Mutating a nanobody against a Holliday junction resolvase

The target was a Holliday junction resolvase from Eubacteriales: MSNKSNGTDFEKEFAQKLSDHGFWVHRMQDNQNGQPFDVIAARDGETLVFDCKDCRSGSFYLRRIEENQKNAMKLWMECGNSEGIFVVRFPDGEAFLMGISDLEEAWSNGIRHIDRGHAKYYGAPLGAWLERIEQL

The starting nanobody, numbered sequentially along its chain, was: QLQLVESGGGLVQPGGSLRLSCAASGFSFLFHYIAWVRQPHGKGLEYIATIRQLLGKIYYSDSVKGRFTISRDNAKNTLYLQMNSLKPEDTAMYYCARLKGPRSVNPKYKGQGTQVTVSS

Predicted complex (target, then binder):
């Protein structure tokens, strides 16, 4: 069994949802050097990277995004890829997608933690996004 | 080969309308942060309309809100800008671009532009 937090279970569930929607998916393994993304997925010549946050408190604190992760996501985009995406699950089980640019906008507006209302405003519900991808 | 090709510019009188198009090849708009930006002669870039990669959430600058409408056709991989109630201050070179941040154009993924001139 996983001897890790519930965040690892969320990563597995998210990766499975992507796979069920036609993505090639790989979950990044922990290592002592850290990792910039939890999940990498590809479909139709596009590659997406995701970091999963399982937020039991009901808030995703923006200070928890490490500088090396931000730098890695920026380099990823500079290489011609789409921006990195944070997948945030709230205690009721609903998950939202937010790009790093969405979170930077929230920060510039004075927001320091993302609650459900912020996620709805700045991001997209995972289910709705998957339905849009399915119609491609 | 990644390309963005703008079209639809021209000369129009104040109060008139134009529809700009941007045809993209080599990538999908659905997975990228895309914007219309403009550059009045001798001035810096102004970010005027943005459509997000996730569910297509749309933002407009205050200078065009209510007058301009951004849209896209994912099947044709084409971005549009409907410009109504045009004013002389809308005169500029208009570009579509992939962004690498909310207000950071990636120079590699910006087209050549289409000129819009609004004058009596």
């Amino acid at each position: 069994m996983s001897n890790k937090s519930n965040g690892t279970d969320f990563e597995k569930e998210f990766a499975q949802k992507l796979s069920d929607h036609g993505f090639w998916v790989h979950r990044m393994q922990d290592n002592q050097n850290g990792q910039p993304f939890d999940v990498i997925a590809a479909r139709d010549g596009e590659t997406l990277v995701f970091d999963c946050k399982d937020c039991r408190s009901g808030s995703f604190y923006l200070r928890r995004i490490e500088e090396n992760q931000k730098n890695a996501m920026k380099l990823w985009m500079e290489c011609g890829n789409s921006e990195g995406i944070f997948v945030v699950r709230f205690p009721d089980g609903e998950a939202f997608l937010m790009g790093i640019s969405d979170l930077e906008e929230a920060w510039s507006n004075g927001i320091r933690h993302i609650d459900r209302g912020h996620a709805k405003y700045y991001g997209a519900p995972l289910g709705a996004w998957l339905e849009r991808i399915e119609q491609l | 080969q990644l390309q963005l090709v703008e079209s639809g510019g021209g000369l129009v009188q104040p109060g008139g309308s134009l529809r700009l198009s941007c045809a993209a090849s080599g990538f999908s708009f659905l997975f990228h942060y895309i914007a219309w930006v403009r550059q009045p002669h001798g001035k810096g870039l102004e970010y005027i309309a943005t459509i997000r990669q996730l569910l297509g959430k749309i933002y407009y600058s205050d200078s065009v809100k209510g007058r301009f409408t951004i849209s896209r056709d994912n099947a044709k991989n084409t971005l549009y800008l409907q410009m109504n109630s045009l004013k002389p201050e809308d005169t500029a070179m208009y570009y579509c671009a992939r962004l690498k941040g909310p207000r950071s154009v990636n120079p590699k993924y910006k087209g050549q532009g289409t000129q819009v001139t609004v004058s009596s």

Nothing was measured; all structures and outcomes here are computed predictions.

Upon mutation K100R, the complex was predicted to form about as readily as before. The binder's lysine had made a salt bridge with target E78, whereas the arginine only grazed target M77 and E78. Elsewhere, binder Y33 gained a hydrogen bond to target E83, which may have offset the loss. The starting design was kept.

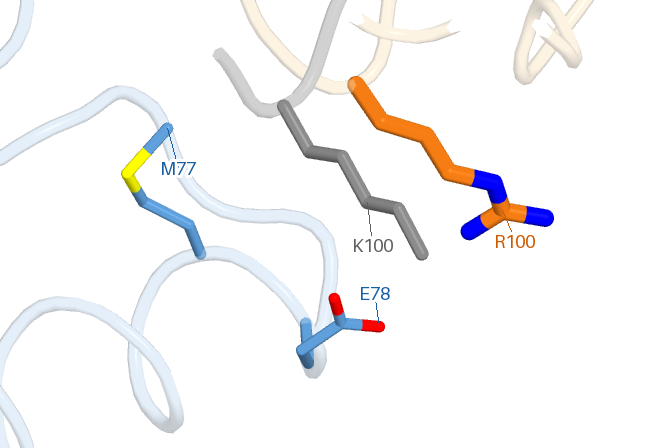
K100R beside target M77 and E78, with the old side chain in gray, the new one in orange and target residues in blue. Here and below, any dashes link polar atoms that lie close in one sampled model; the text goes by what most predictions agree on, which may be fewer bonds.

The next variant, F31L+K57F, was predicted to bind far more weakly than the starting design. Binder F31 had rested against target E46, L48 and I133, and binder K57 had hydrogen bonded to the backbone of target Y121. Leucine offers less packing surface, and a phenyl ring cannot donate that bond. Either could have mattered, but the variant could not be placed reliably on the target.

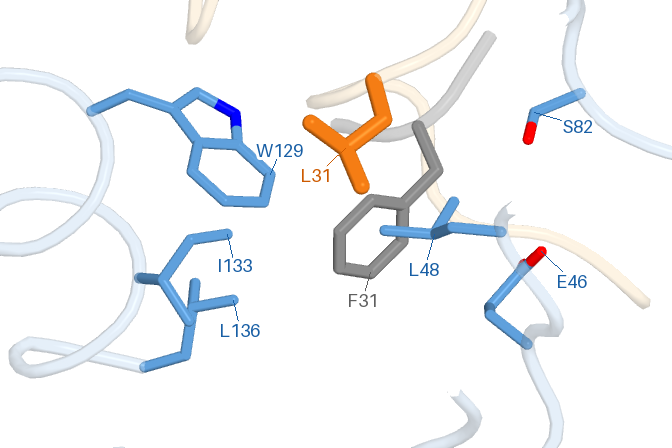
F31L laid onto the earlier design's pose, among target E46, L48, S82, W129, I133 and L136.

With Y109E included, the binder was expected to underperform the starting design. The tyrosine had lain against target G80, and no dependable binding position emerged for the variant. Glycine exposes backbone that a flat ring can cover, while glutamate may be unwelcome in this acidic part of the target.

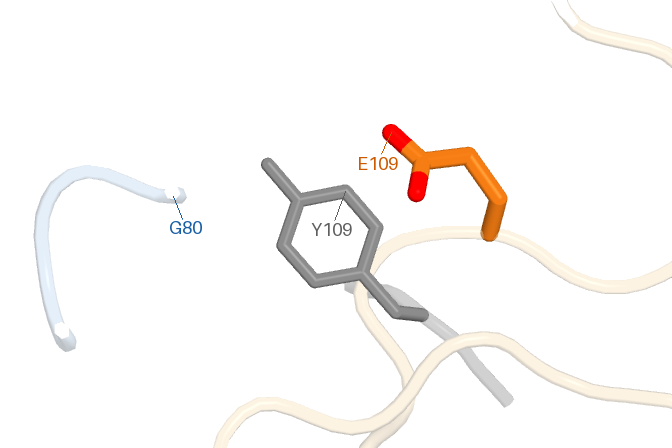
Y109E beside target G80.

When L99W was introduced, the modelled complex was weaker. Binder L99 had made no stable contact with the target, and the variant's placement was uncertain, so contacts did not explain the result. The bulky ring may have disturbed the binder's own loop.

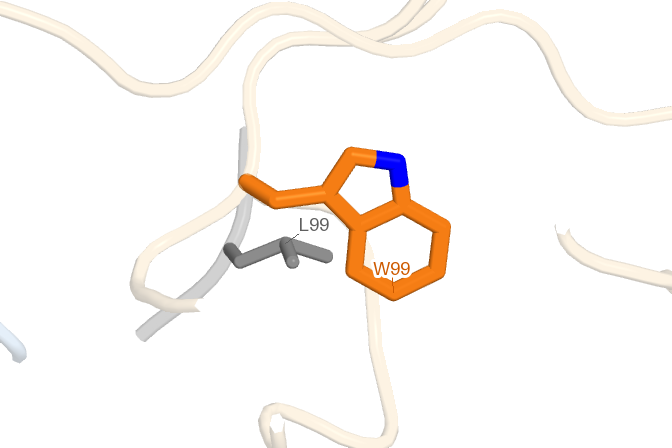
L99W, with no target residue near enough to be drawn.

Predicted affinity for the F27G variant went down. Binder F27 had only brushed target E46, yet without it no convincing arrangement of the complex was found. The ring may have supported the loop carrying binder S28 through H32, which glycine would leave more flexible. The starting design remained the best design so far.

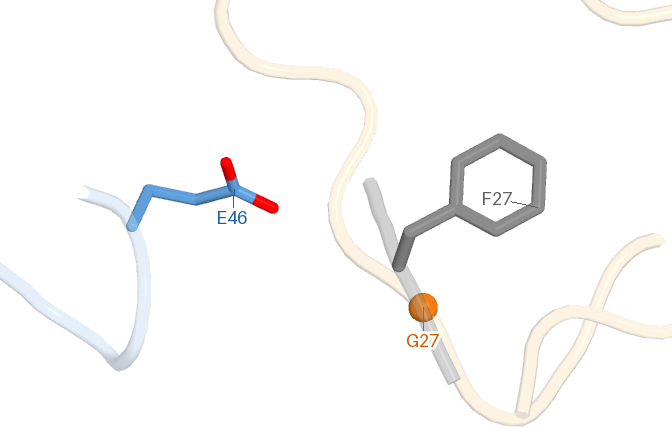
F27G beside target E46.

Upon mutation S28W, the complex was predicted to form more readily. The backbone hydrogen bond from binder position 28 to target E46 survived, and the tryptophan added a hydrogen bond to target D44 and packing against target L136. An indole, with a polar NH on a broad nonpolar ring, plausibly suits a site where an acid lies near a leucine. Binder H32 also gained packing against target E46, and binder Y33 a hydrogen bond to target E83. Binder L30 lost contact with target L136, and binder R72 no longer sat close to the like charge of target R132. S28W was carried forward.

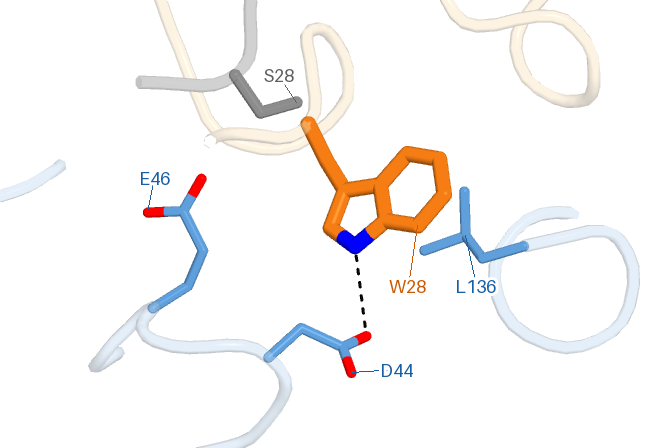
S28W among target D44, E46 and L136.

F31S+R98L was evaluated on this new background and was predicted to bind far more weakly than the best design so far. Binder F31 had nestled among target E46, L48, W129 and I133, and binder R98 had hydrogen bonded to the backbone of target G80. Serine would fill little of that largely nonpolar site, and a leucine side chain cannot make the bond. The variant had no reliable pose, and the two effects could not be separated.

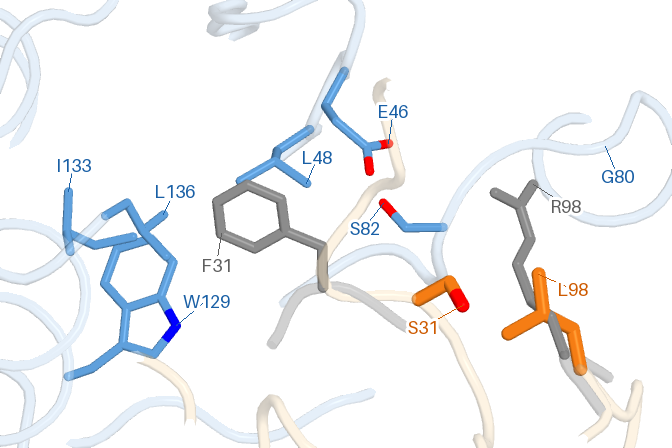
F31S+R98L laid onto the earlier design's pose, with target residues including E46, L48, G80, W129 and I133.

With L55T included, the binder was expected to track the best design so far closely. The leucine had touched target A124, A128 and R132, while the smaller, more polar threonine lay against target G123. The pose shifted, and binder W28 lost its hydrogen bonds to target D44 and E46 and its packing with L136. In apparent compensation, binder R52 gained a salt bridge to target E83, binder Q53 a backbone hydrogen bond to target R132, and binder L54 packing against target A124. This variant was not adopted.

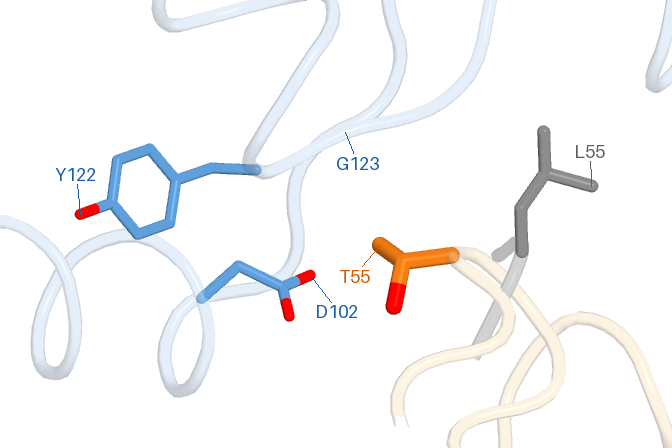
L55T near target D102, Y122 and G123, with the old binder laid onto the new pose.

When Y33F+L55T was introduced, the modelled complex was tighter. Binder F33 still leaned on target E83 but, lacking the hydroxyl, no longer hydrogen bonded to it, and binder Q53 lost its bond to E83 too. Binder T55 again traded the leucine's contacts for target G123. Binder L30 regained target L136, and binder L54 gained a backbone hydrogen bond to target R132. Since L55T alone had been neutral, the gain appeared to need Y33F, either by itself or in combination. Removing the hydroxyl may have let neighboring residues settle better. The best design so far became S28W+Y33F+L55T.

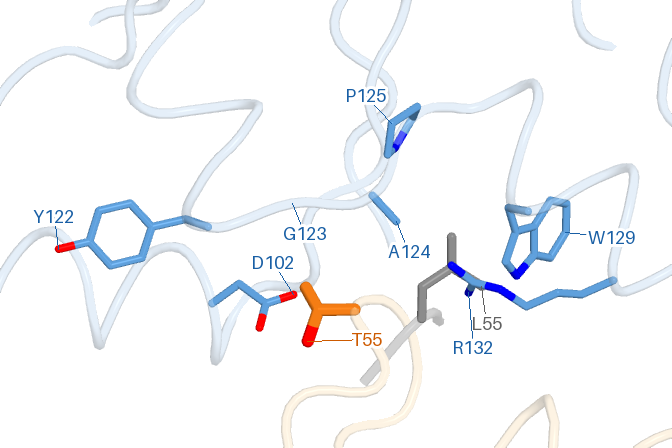
L55T among target residues including G123, A124, W129 and R132.

Predicted affinity for the W28N+P102K variant fell sharply. Binder N28 kept the backbone hydrogen bond to target E46 but lost the tryptophan's contacts with target D44 and L136. Binder P102 had rested on target S101, whereas the lysine found no steady partner, and binder F31 lost touch with target W129. Losing the indole and losing proline's rigidity were both plausible causes, and neither was isolated.

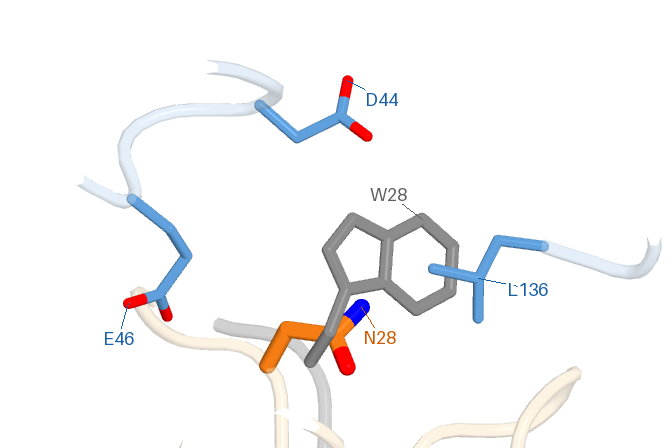
W28N among target D44, E46 and L136.

Upon mutation Q53S, the complex was predicted to form about as readily as before. In the best design so far, binder Q53 only skimmed target S82, E83 and I85, and the serine made no lasting contact. There was apparently little to lose by shortening this side chain. Q53 was retained.

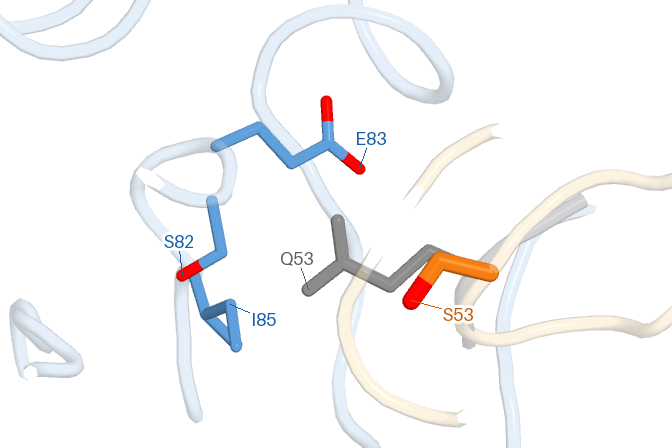
Q53S near target S82, E83 and I85.

The L30I+L54F variant was predicted to bind more weakly than the best design so far. Binder I30 kept target R132 and I133 but lost L136. Binder F54 preserved the leucine's packing with target I85, L97 and M98 and its backbone bond to R132, and also reached G99. Isoleucine's branching or phenylalanine's bulk may have fitted less well, since nonpolar sites select for shape too.

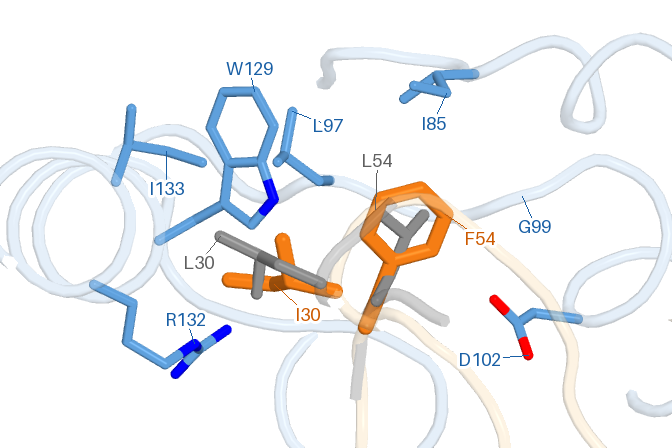
L30I+L54F among target residues including I85, L97, G99, R132 and I133.

With F27N included, the binder was expected to fall short of the best design so far. Where the phenylalanine had scarcely reached target E46, the asparagine hydrogen bonded to target D44 and packed against D44 and L136. The pose shifted, costing binder W28 its bonds to target D44 and E46 and its packing with L136. New salt bridges joined binder R52 to target E83 and binder K57 to target E105, and binder L54 met target A124, but these did not suffice. As glycine had also done worse here, F27 probably helped to shape its loop.

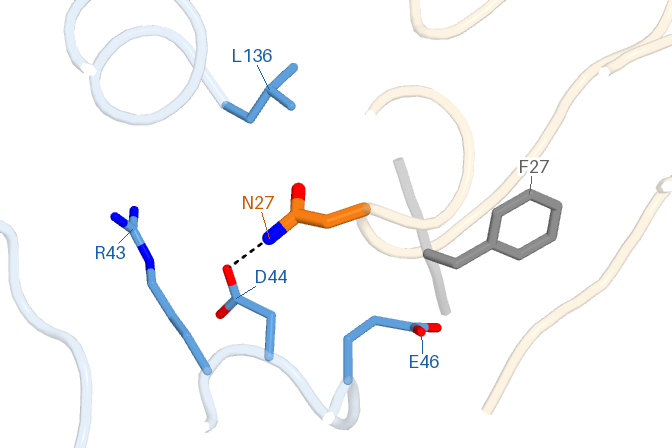
F27N near target R43, D44, E46 and L136, with the old binder laid onto the new pose.

When K100R was introduced again, now into the best design so far, the modelled complex was about equally tight. Lysine and arginine both made only glancing contact with target M77 and E78, suggesting a peripheral position. Binder R52 lost its salt bridge to target E105 without evident cost. K100 stayed.

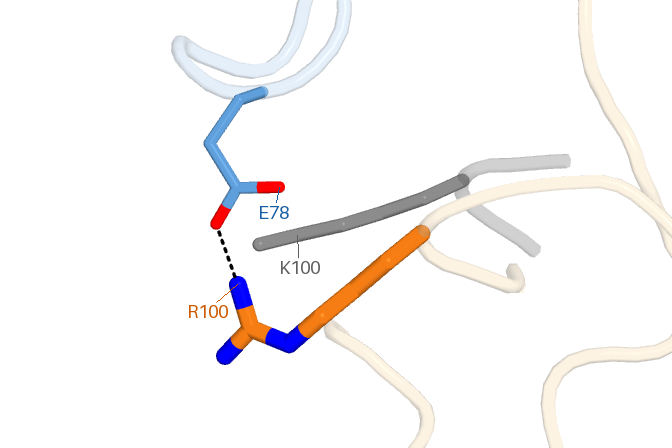
K100R beside target E78.

Predicted affinity for the R52I+R98E variant dropped steeply. Binder R52 had formed salt bridges with target D102 and E105, while isoleucine hardly reached D102. Binder E98 lost the arginine's hydrogen bond to the backbone of target G80. Binder Y59 gained a hydrogen bond to target E105, and binder L54 lost target I85. Making the binder less positive probably suited this acidic surface poorly, though neither mutation could be blamed alone.

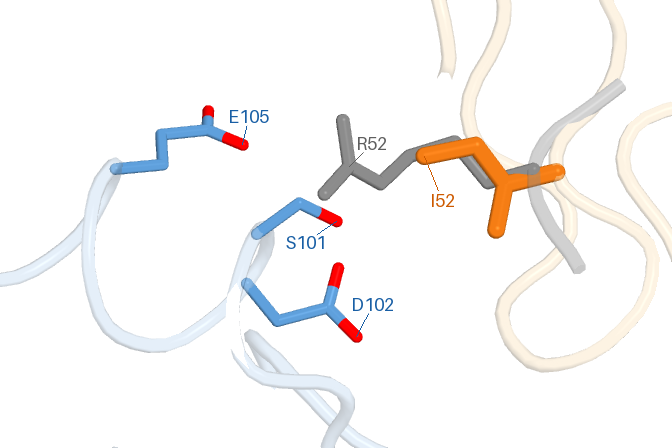
R52I near target S101, D102 and E105.

Upon mutation R103D, the complex was predicted to form about as readily as with the best design so far. Neither residue engaged the target steadily, although binder F31 lost its contact with target W129. Charge reversal thus seemed tolerable at a position without a partner. R103 was kept.

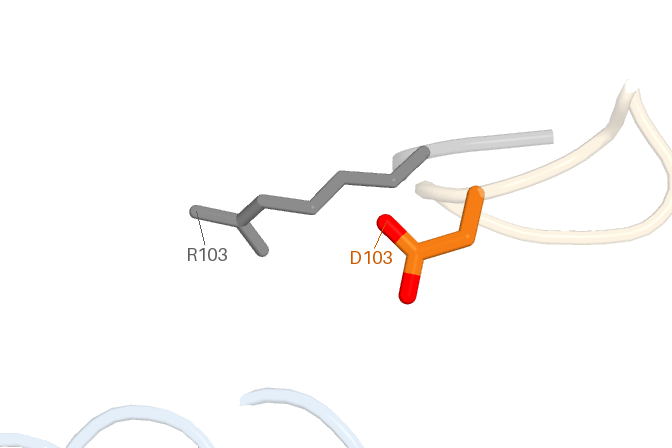
R103D, with no target residue close enough to be drawn.

The L54R variant was predicted to bind far more weakly than the best design so far. The leucine had sat against nonpolar target I85, L97 and M98, with a backbone hydrogen bond to R132. The arginine instead formed salt bridges with target E83 and D102, and the pose shifted. Binder F27 gained packing with target I133 and L136, and binder F31 with target I85, but binder W28 lost its hydrogen bonds and its contact with target L136. The new charge pairs apparently could not replace a well-fitted hydrophobic side chain.

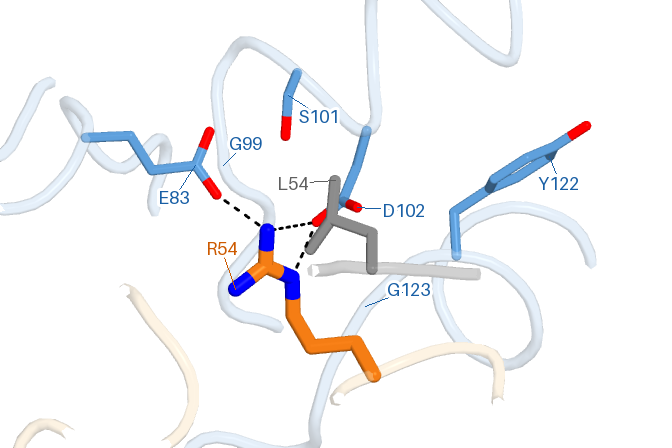
L54R near target residues including E83, G99 and D102, with the old binder laid onto the new pose.

The best design overall was S28W+Y33F+L55T, predicted to bind far better than the start, with moderate confidence in its modelled interface: QLQLVESGGGLVQPGGSLRLSCAASGFWFLFHFIAWVRQPHGKGLEYIATIRQLTGKIYYSDSVKGRFTISRDNAKNTLYLQMNSLKPEDTAMYYCARLKGPRSVNPKYKGQGTQVTVSS

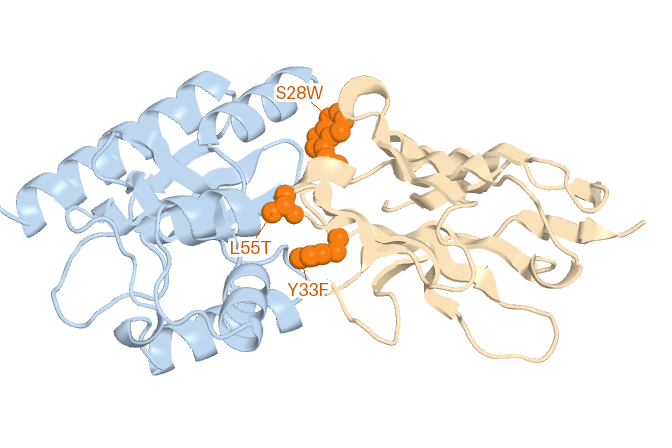
The whole final complex, with the target in pale blue, the binder in pale orange and side chains that differ from the start as orange spheres.

Against this target, the predictions favored nonpolar packing bordered by partners for acidic residues. They preferred tryptophan at binder position 28, reaching target D44 and L136, and phenylalanine at binder position 33 against target E83, tested together with binder T55 beside target G123. Binder L30 and F31 together covered the patch around target L48, W129, I133 and L136, while binder L54 fitted target I85, L97 and M98, and binder P102 rested on target S101. Polar contacts joined binder H32 to target E46, binder R52 to target D102 and E105, and binder K57 and R98 to the target backbone at Y121 and G80, respectively.

The predictions disfavored arginine at binder position 54, glycine or asparagine at 27, tryptophan at 99 and glutamate at 109. They also argued for keeping binder L30, F31, R52, K57, R98 and P102, although that evidence came only from paired mutations. Binder positions 53, 100 and 103 tolerated the changes tried, without predicted gain.